# Mutating a minibinder against phosphoribosyl-AMP cyclohydrolase

The target is a bacterial phosphoribosyl-AMP cyclohydrolase.

Target sequence: MKEKTYIEADGREGTPVGIEDLKFDDRGLIPAIVQDADTKQVLTLAYMNAESLRRTLAIGQTVFWSRSRQEYWHKGETSGNFQHVTRIIADCDRDALVVLVHPDGPACHLGTVSCFNYPVREEETK

Starting binder sequence: MSELEKLAEQIKFRISILELTFENMQKRLESMKKQPENYDKYEKNYNQQSEIFEKHYKKLIEDIEKFIEKLKEQ

Structure prediction before any mutation:
């Protein structure tokens, strides 16, 4: 059965891709930008390998690969703040993902909604 | 890859999902005891994992029936 295409003449979303079409890096990882499906706020940046992405799709909740711990982690298992996936979108090069979610609570381990709270200071110009 | 091989890989995948969701259910039960302040969040997630388990279990049975049927076509 052929999947619906999102490629429209006006440049809307492209044809859906399978996991096999994604470009994982030399460590087998792909970066995943986690974004709130309603507010569109960027919540975190995490990493997935092919297996964690398969788990994510199968249970409808984010499962990441921890680079530091070298293990899978189901977001929310320690905090109760699970992330319910609504869409996963690959970029034009298929080497990065946006994962749209409905979060059960703050996405950051520091208790904030997002981890991205620290503006980089502009250089002064003369 | 043959149709039987594709069915076998799909069956292996469904088994892995059953194992994952069952393990998650056990972890949620432990979390309910260890973090009673988050009890409702863990209970809701337990029920979600249980629903996913049941869905894949039903599909696993279907895939096994297809596999057996294809073997009979030998």
């Amino acid at each position: 059965m052929k999947e619906k295409t999102y490629i429209e003449a006006d440049g809307r979303e492209g044809t859906p891709v399978g996991i096999e079409d994604l470009k994982f890096d030399d460590r087998g990882l792909i970066p995943a930008i986690v974004q709130d499906a309603d507010t569109k706020q960027v919540l975190t940046l995490a990493y997935m390998n092919a297996e964690s992405l398969r788990r994510t799709l199968a249970i409808g909740q984010t499962v990441f690969w921890s680079r530091s711990r070298q293990e899978y982690w189901h977001k929310g298992e320690t905090s109760g703040n699970f992330q319910h996936v609504t869409r996963i979108i690959a970029d034009c090069d298929r080497d990065a993902l946006v994962v749209l979610v409905h979060p059960d609570g703050p996405a950051c381990h520091l208790g904030t909604v997002s981890c991205f709270n620290y503006p980089v200071r502009e250089e002064e110009t003369k | 890859m043959s149709e039987l091989e594709k069915l076998a890989e799909q069956i292996k995948f469904r088994i892995s999902i059953l194992e994952l969701t069952f393990e998650n259910m056990q972890k949620r039960l432990e979390s309910m005891k260890k973090q009673p302040e988050n009890y409702d969040k863990y209970e809701k997630n337990y029920n979600q994992q249980s629903e996913i388990f049941e869905k894949h279990y039903k599909k696993l049975i279907e895939d096994i029936e297809k596999f057996i049927e294809k073997l009979k076509e030998q």

All structures here are computed, and the effect of each mutation is inferred from a model's assessment of the interface, not measured.

## The target loop around Gly80

The first candidate mutates binder Lys41 to Gln and Gln49 to Val, and its predicted affinity is lower than that of the starting binder, our initial working design. Both positions lie in the binder's second helix, where Lys41 rests on target Gly80 and hydrogen-bonds to Asn81, and Gln49 hydrogen-bonds to target Gln61. Valine cannot supply that bond, but the candidate has no reliable pose to show what happens instead.

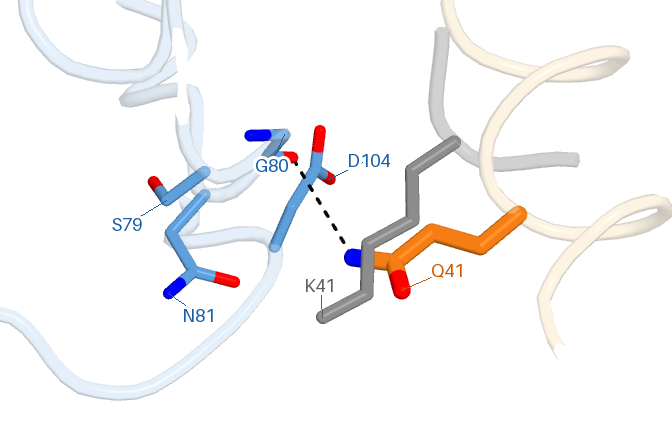
Binder Lys41 to Gln near target Gly80 and Asn81, with the old side chain gray, the new one orange and target residues blue. The close-ups each come from a single predicted structure, whose polar contacts are dashed; only those that persist from model to model count as bonds in the text.

With Lys41 to Glu and Gln48 to Ala, predicted affinity is much lower. Glutamate reverses the charge beside target Asn81, and alanine removes the amide that bonds to target Gln61. Either could matter, and the binder's placement is again uncertain.

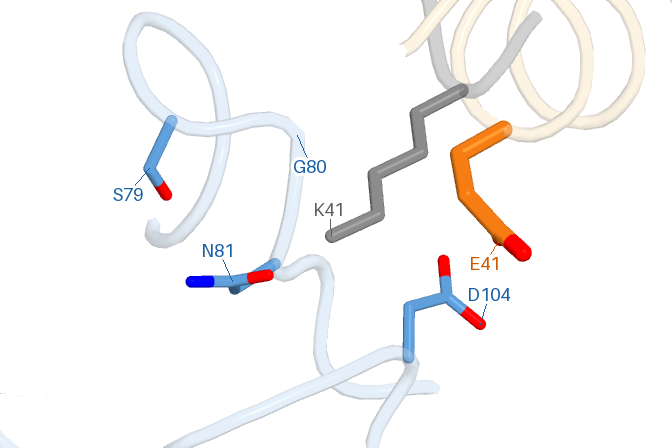
Binder Lys41 to Glu near target Gly80, Asn81 and Asp104.

Asn24 to Gln, Lys27 to Glu and Tyr42 to Met together also give a far lower predicted affinity. In the working design, Asn24 only grazes the target, Lys27 forms a salt bridge with target Glu77, and Tyr42 hydrogen-bonds to the target backbone at Glu77, Thr78 and Gly80. No dependable pose emerges, but facing Glu77 with another acid and removing the tyrosine hydroxyl are both plausible costs.

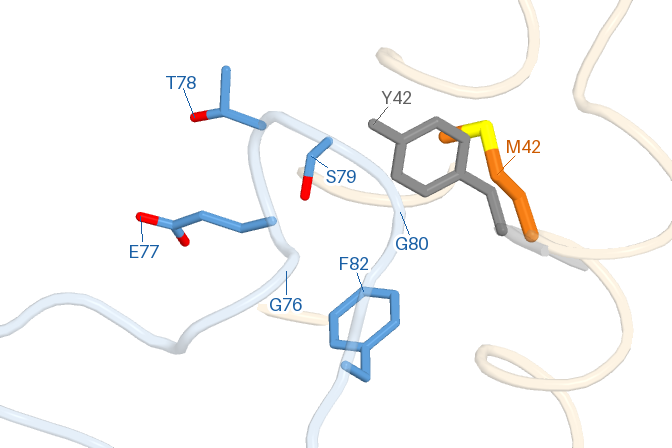
Binder Tyr42 to Met, laid onto the earlier pose, beside target Glu77, Thr78, Gly80 and Phe82.

## The binder's first helix near target His74 and Glu77

The next candidate combines Glu23 to Lys with Lys27 to Arg. Predicted affinity is higher, and this becomes the working design. Arg27 keeps the salt bridge to target Glu77 and also packs against it, as its broad guanidinium group allows. Position 23 makes no persistent contact before or after, though the added positive charge may suit the nearby acid. The pose also shifts, bringing binder Phe13 onto target Arg55 and binder Ile17 onto target Ile59, while binder Leu20 leaves Arg55.

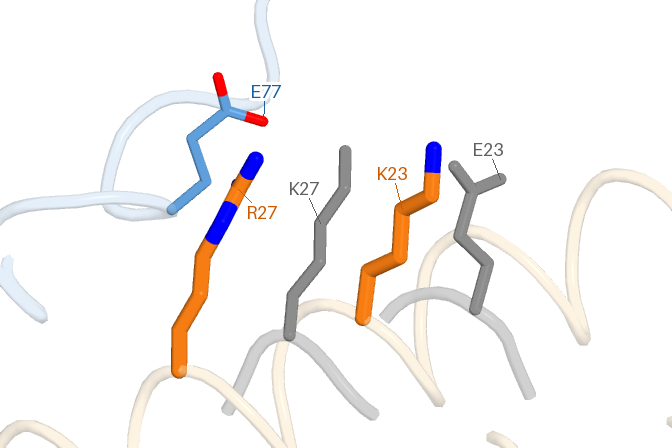
Binder Lys27 to Arg and Glu23 to Lys, with target Glu77.

Predicted affinity is lower for Leu20 to Met, Ser31 to Leu and Asn45 to Ser. Leu20 packs only against target His74, whereas the longer methionine also reaches Arg55, Ile59 and Val63. Position 31 stays at the margin, near target Thr78. Ser45 keeps target Phe82 but loses asparagine's hydrogen bond to the Gly80 backbone, and binder Lys41 lets go of the same loop. Richer packing at one position does not guarantee a gain overall.

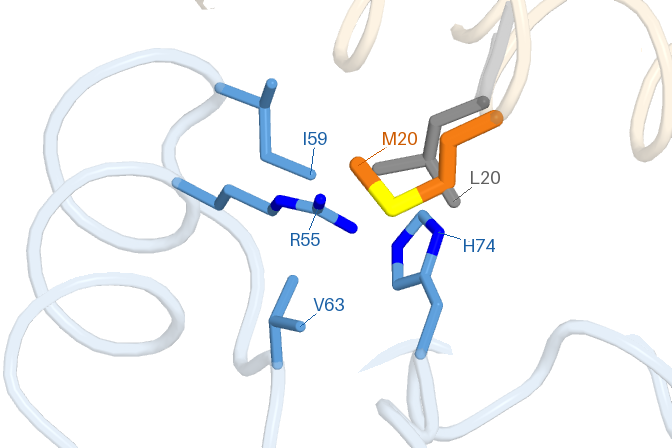
Binder Leu20 to Met among target Arg55, Ile59, Val63 and His74.

Arg28 to Met with Asn45 to Ala leaves predicted affinity about the same, so neither is kept. Met28 trades arginine's hydrogen bonds to the backbone of target Glu77 and Thr78 for packing on Thr78 and Gly80. Ala45 touches target Phe82 but not Gly80, and binder Lys41 again loses its contacts. The new packing may offset these losses.

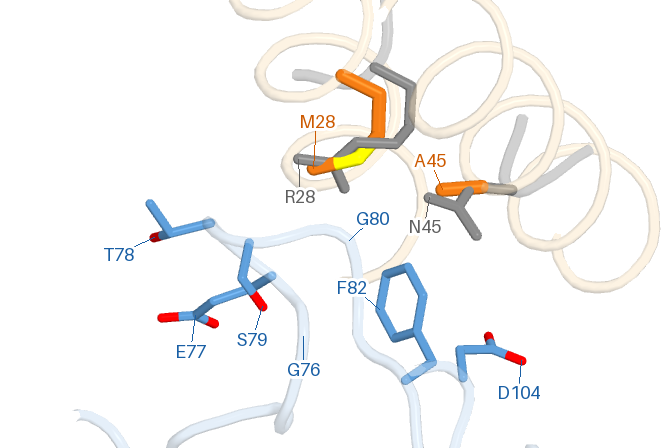
Binder Arg28 to Met and Asn45 to Ala along the target loop from Gly76 to Phe82.

Combining Leu20 to Met, Asn24 to Ser and Arg28 to Met yields higher predicted affinity, and all three enter the working design. Met20 again spreads across target Arg55, Ile59, Val63 and His74, while Met28 lies on target Gly80 and Phe82. The smaller Ser24 retains asparagine's hydrogen bond to target His74 and its contact with Phe82. Binder Lys23 gains a salt bridge to target Glu77, and binder Arg27 a hydrogen bond to Thr78. Both methionines have appeared before without a gain, so context seems to matter, perhaps including the retained binder Asn45.

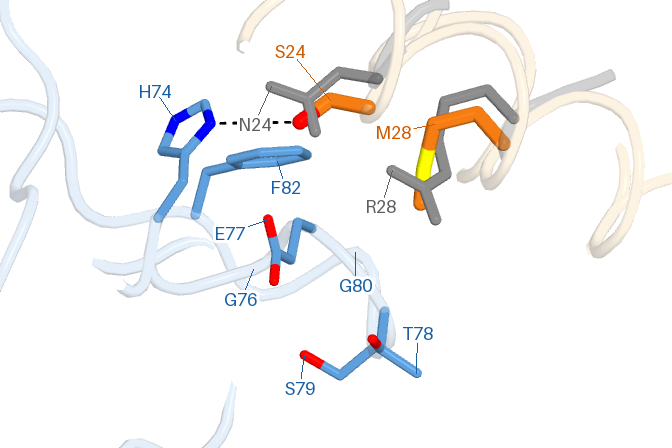
Binder Arg28 to Met and Asn24 to Ser near target His74, Glu77, Gly80 and Phe82.

## Around target Phe82, His84 and Arg54

A candidate carrying Gln49 to Met and Ile52 to Leu has much lower predicted affinity. Gln49 bonds to target Gln61 and packs on Phe82, but methionine abandons both for His74. Leu52 meets target Ile59 just as isoleucine does. Binder Ser24 also loses target Phe82, and binder Asn45 its packing on Gly80, so a looser fit around Phe82 may be the cause.

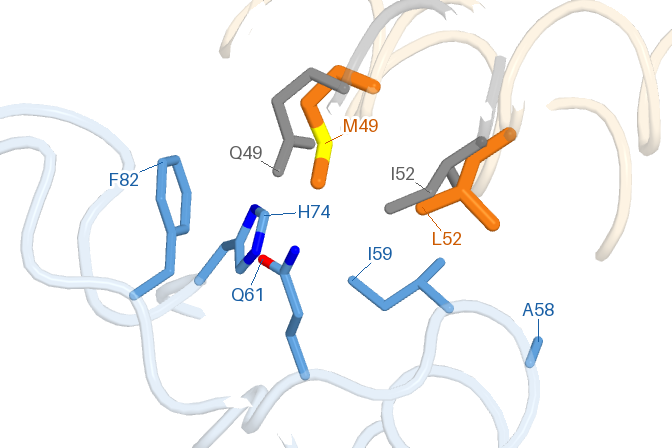
Binder Gln49 to Met and Ile52 to Leu near target Ile59, Gln61, His74 and Phe82.

For Gln10 to Glu, Gln48 to Arg and Gln49 to Leu, predicted affinity is higher, making this the new working design. Position 10, previously without a stable partner, forms a salt bridge with target Arg54. Where Gln48 only skims target His84 and Asp104, arginine packs and hydrogen-bonds with the histidine and pairs with the acid. Leu49 gives up the bond to target Gln61 but keeps a nonpolar surface against Phe82. The gain comes despite binder Lys23 losing its salt bridge, and no one mutation can be credited.

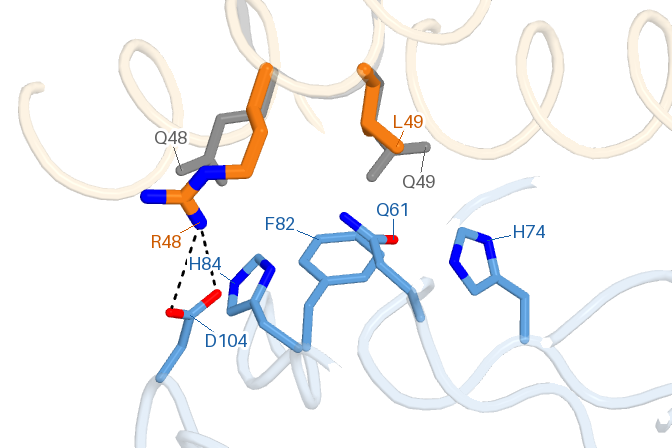
Binder Gln49 to Leu and Gln48 to Arg near target Gln61, Phe82, His84 and Asp104.

Next come Glu10 to Asp, Lys41 to Arg and Tyr42 to Gln, with lower predicted affinity. Aspartate, one carbon shorter, hardly reaches target Arg54. Arg41 keeps the bond to target Asn81, but its backbone partner changes from Ser79 to Gly80, and lysine's packing on Gly80 disappears. In this pose position 42 only brushes the loop with either residue, so the visible losses lie at 10 and 41.

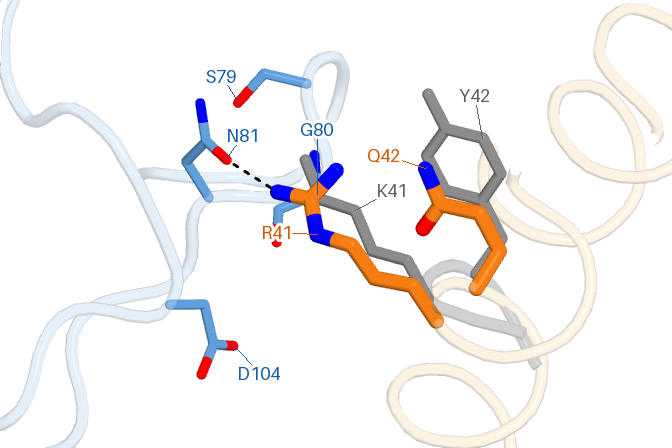
Binder Lys41 to Arg and Tyr42 to Gln beside target Ser79, Gly80 and Asn81.

## The patch around target Val63 and the neighboring loop

Predicted affinity is far lower with Met20 to Trp, Arg48 to His and binder Lys55 to Glu. Tryptophan covers methionine's partners, target Arg55, Val63 and His74, and adds Ile59. However, the pose shifts, and binder Phe13 and Ile17 lose packing on the target helix. His48 exchanges target His84 and Asp104 for Ile59 and Gln61, while binder position 55 loses its faint contact with target Ala58. The bulky ring may be displacing the binder's first helix.

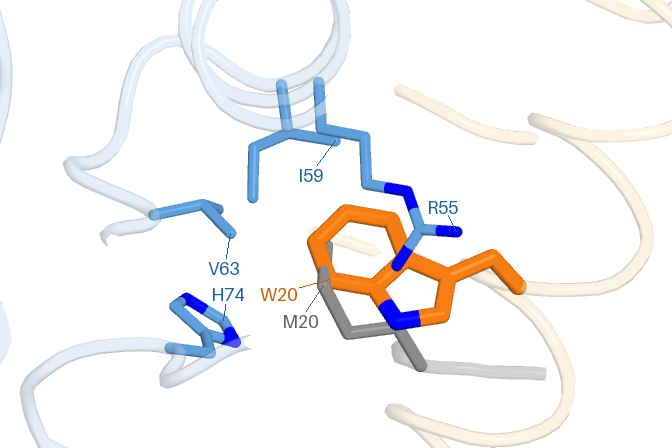
Binder Met20 to Trp against target Arg55, Ile59, Val63 and His74.

Met20 to Phe, Ser24 to Asp and Tyr42 to Phe likewise produce a much lower predicted affinity. Phe20 gains target Ile59 but loses His74. Asp24 still bonds to His74, yet puts a negative charge close to target Glu77, and Phe42 settles onto target Gly80 and Phe82. The pose moves again, costing binder Glu10 its salt bridge and binder Phe13 part of its packing. Charge repulsion and a rigid ring at 20 are both reasonable suspects.

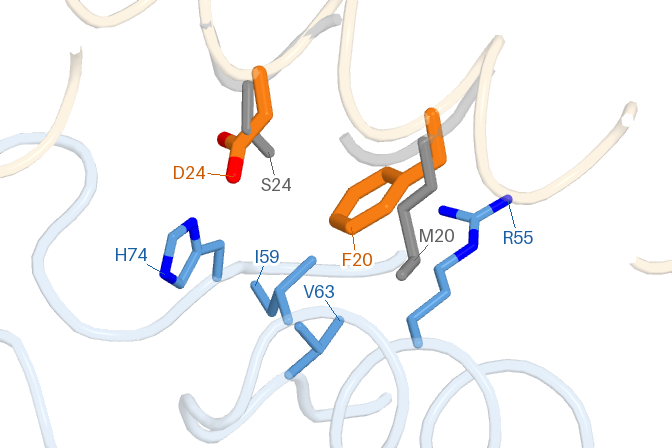
Binder Met20 to Phe and Ser24 to Asp, with the old binder laid onto the new pose, near target Arg55, Ile59, Val63 and His74.

Mutating Arg27 to Lys and Lys41 to Glu makes predicted affinity lower. Lysine preserves the packing and salt bridge with target Glu77 but not arginine's hydrogen bond to Thr78. Glu41 drops every steady contact with target Ser79, Gly80 and Asn81, probably because a carboxylate cannot donate hydrogen bonds as lysine does.

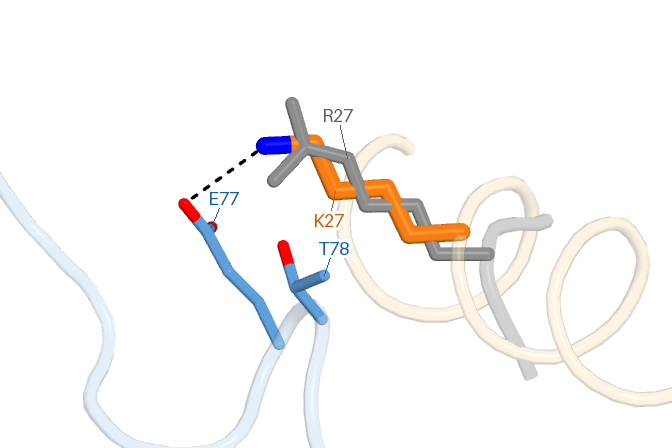
Binder Arg27 to Lys beside target Glu77 and Thr78.

Met20 to Leu, Ser24 to Asn and Arg27 to Lys restore three starting residues, and predicted affinity is far lower. Leu20 holds only target His74, losing Arg55 and Val63. Asn24 keeps its bond to His74 but packs on target Glu77 instead of Phe82, and Lys27 now scarcely meets Glu77. Binder Leu49 also comes off Phe82. This supports Met20, Ser24 and Arg27 as a set, without ranking them.

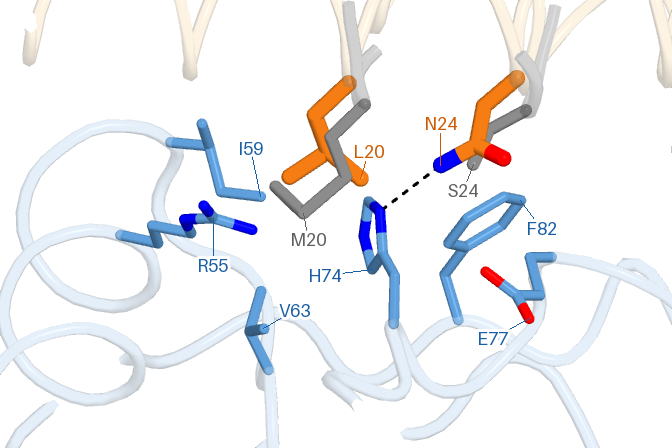
Binder Met20 to Leu and Ser24 to Asn near target Arg55, Val63, His74, Glu77 and Phe82.

## The target helix and the edges of the interface

Phe13 to Tyr, Ser16 to Ala and Arg27 to Tyr bring a much lower predicted affinity. Phe13 packs against target Glu51, Arg54, Arg55 and Ala58. Tyrosine keeps only the first two and bonds to the Arg54 backbone, while binder Ile17 loses its packing on that helix. Position 16 remains peripheral. Tyr27 lies on target Glu77 and Thr78 but, being neutral, cannot replace the salt bridge.

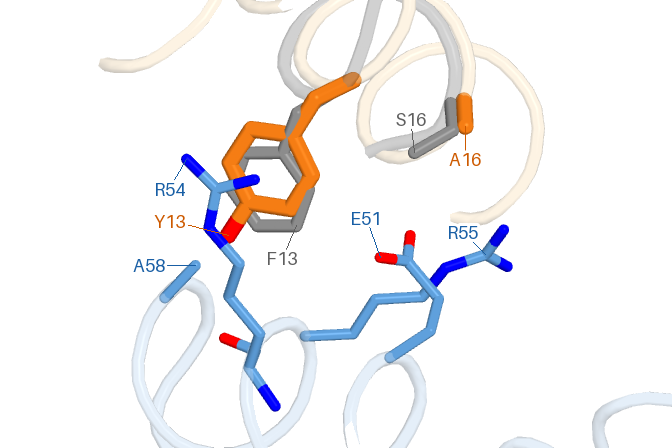
Binder Phe13 to Tyr and Ser16 to Ala against target Glu51, Arg54, Arg55 and Ala58.

Predicted affinity is essentially unchanged by Glu10 to Gly and Arg48 to Lys, and the working design stays as it is. Glycine removes the salt bridge to target Arg54, and Lys48 only grazes target Gln61 and His84, with no bridge to Asp104. The contacts do not explain this tolerance. It suggests that both bridges contribute less than their appearance implies, as exposed ion pairs often do.

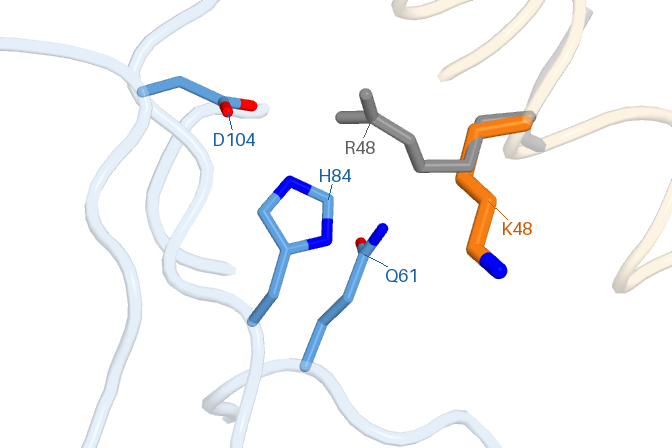
Binder Arg48 to Lys near target Gln61, His84 and Asp104.

With Glu10 to Asn, Lys41 to Ala and Ile52 to Ala, predicted affinity is far lower. The mutations remove the charge facing target Arg54, the long side chain reaching target Ser79 to Asn81, and most of the side chain covering target Ile59. The resulting pose is too uncertain to inspect. Since glycine was tolerated at 10 in the previous candidate, the two alanines are the likelier cause.

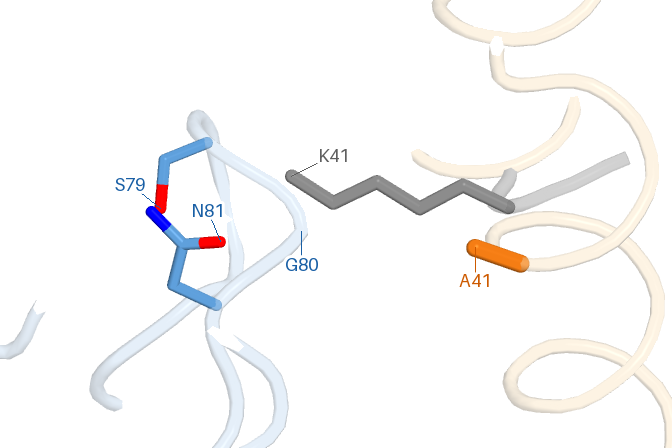
Binder Lys41 to Ala beside target Ser79, Gly80 and Asn81.

Pairing Phe13 to Tyr with binder Lys55 to Arg gives much lower predicted affinity. Tyr13 again bonds to the backbone of target Arg54, and now packs on that residue alone. Binder position 55 makes only glancing contact with target Ala58 either way. Both Tyr13 candidates lose packing, which suggests that accommodating the hydroxyl draws the ring out of its seat.

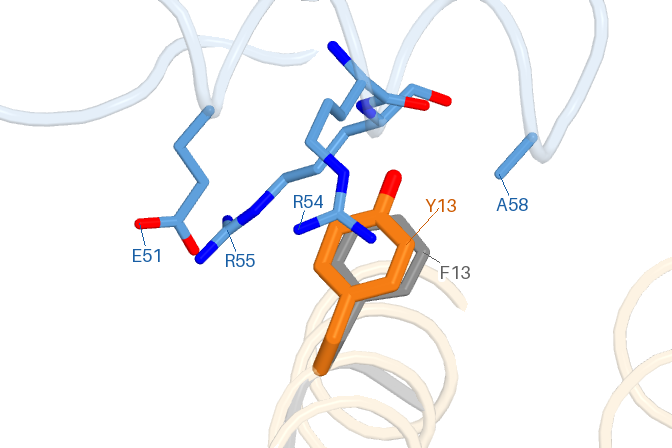
Binder Phe13 to Tyr beside target Glu51, Arg54, Arg55 and Ala58.

Met28 to Tyr, Lys41 to Asn and Arg48 to Asn leave predicted affinity far lower. Tyr28 trades methionine's packing on target Gly80 and Phe82 for packing on Glu77 and Thr78 and backbone bonds to Gly76, Glu77 and Gly80. The short Asn41 has no lasting contact, and Asn48 turns from target His84 and Asp104 to Gln61 and Phe82. Binder Arg27 loses its salt bridge, Met20 its contact with target His74, and Asn45 its backbone bond. The new hydrogen bonds apparently cannot repay these losses.

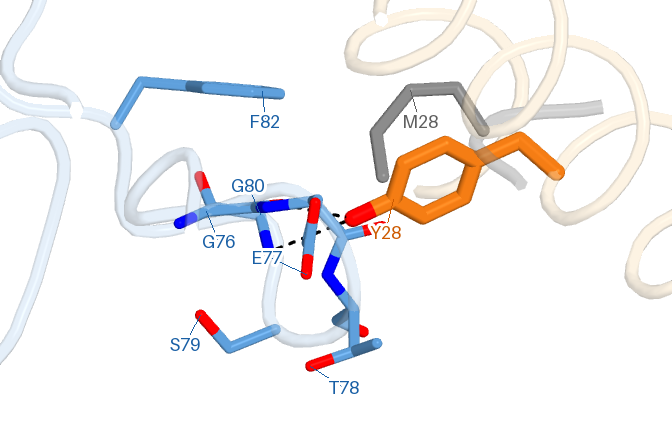
Binder Met28 to Tyr along the target loop from Gly76 to Phe82.

## What the target wants from a binder

The best design overall carries Gln10 to Glu, Leu20 to Met, Glu23 to Lys, Asn24 to Ser, Lys27 to Arg, Arg28 to Met, Gln48 to Arg and Gln49 to Leu. Its modelled interface is confident, and its predicted affinity is much higher than the starting binder's.

Final binder sequence: MSELEKLAEEIKFRISILEMTFKSMQRMLESMKKQPENYDKYEKNYNRLSEIFEKHYKKLIEDIEKFIEKLKEQ

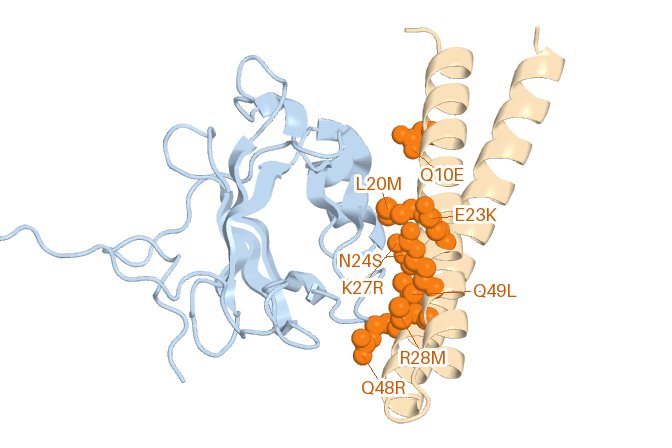
The final complex, with the target pale blue, the binder pale orange and side chains that differ from the start as orange spheres.

Every candidate changes several residues, so preferences at single positions are inferences. Along the target helix from Glu51 to Ile59, the predictions favor nonpolar packing from binder Phe13, Ile17 and Ile52, with binder His56 bonding to the Ala58 backbone. A flexible methionine at binder position 20 spans target Arg55, Val63 and His74, beside a small, neutral hydrogen-bonding residue at 24.

At the target loop, they favor binder Arg27 for Glu77 and Thr78, Lys41 for Ser79 to Asn81, and Asn45 for the Gly80 backbone. Binder Met28 and Leu49 give target Phe82 nonpolar neighbors. The salt bridges from binder Glu10 and Arg48 suit target Arg54 and Asp104 but appear dispensable.

The predictions argue against acids at binder positions 24, 27 and 41, aromatic rings at 20, 27 and 28, tyrosine at 13, and short side chains at 41 and 52. They give most reason to avoid new contacts that come at the cost of packing on the target helix or the hold on its loop.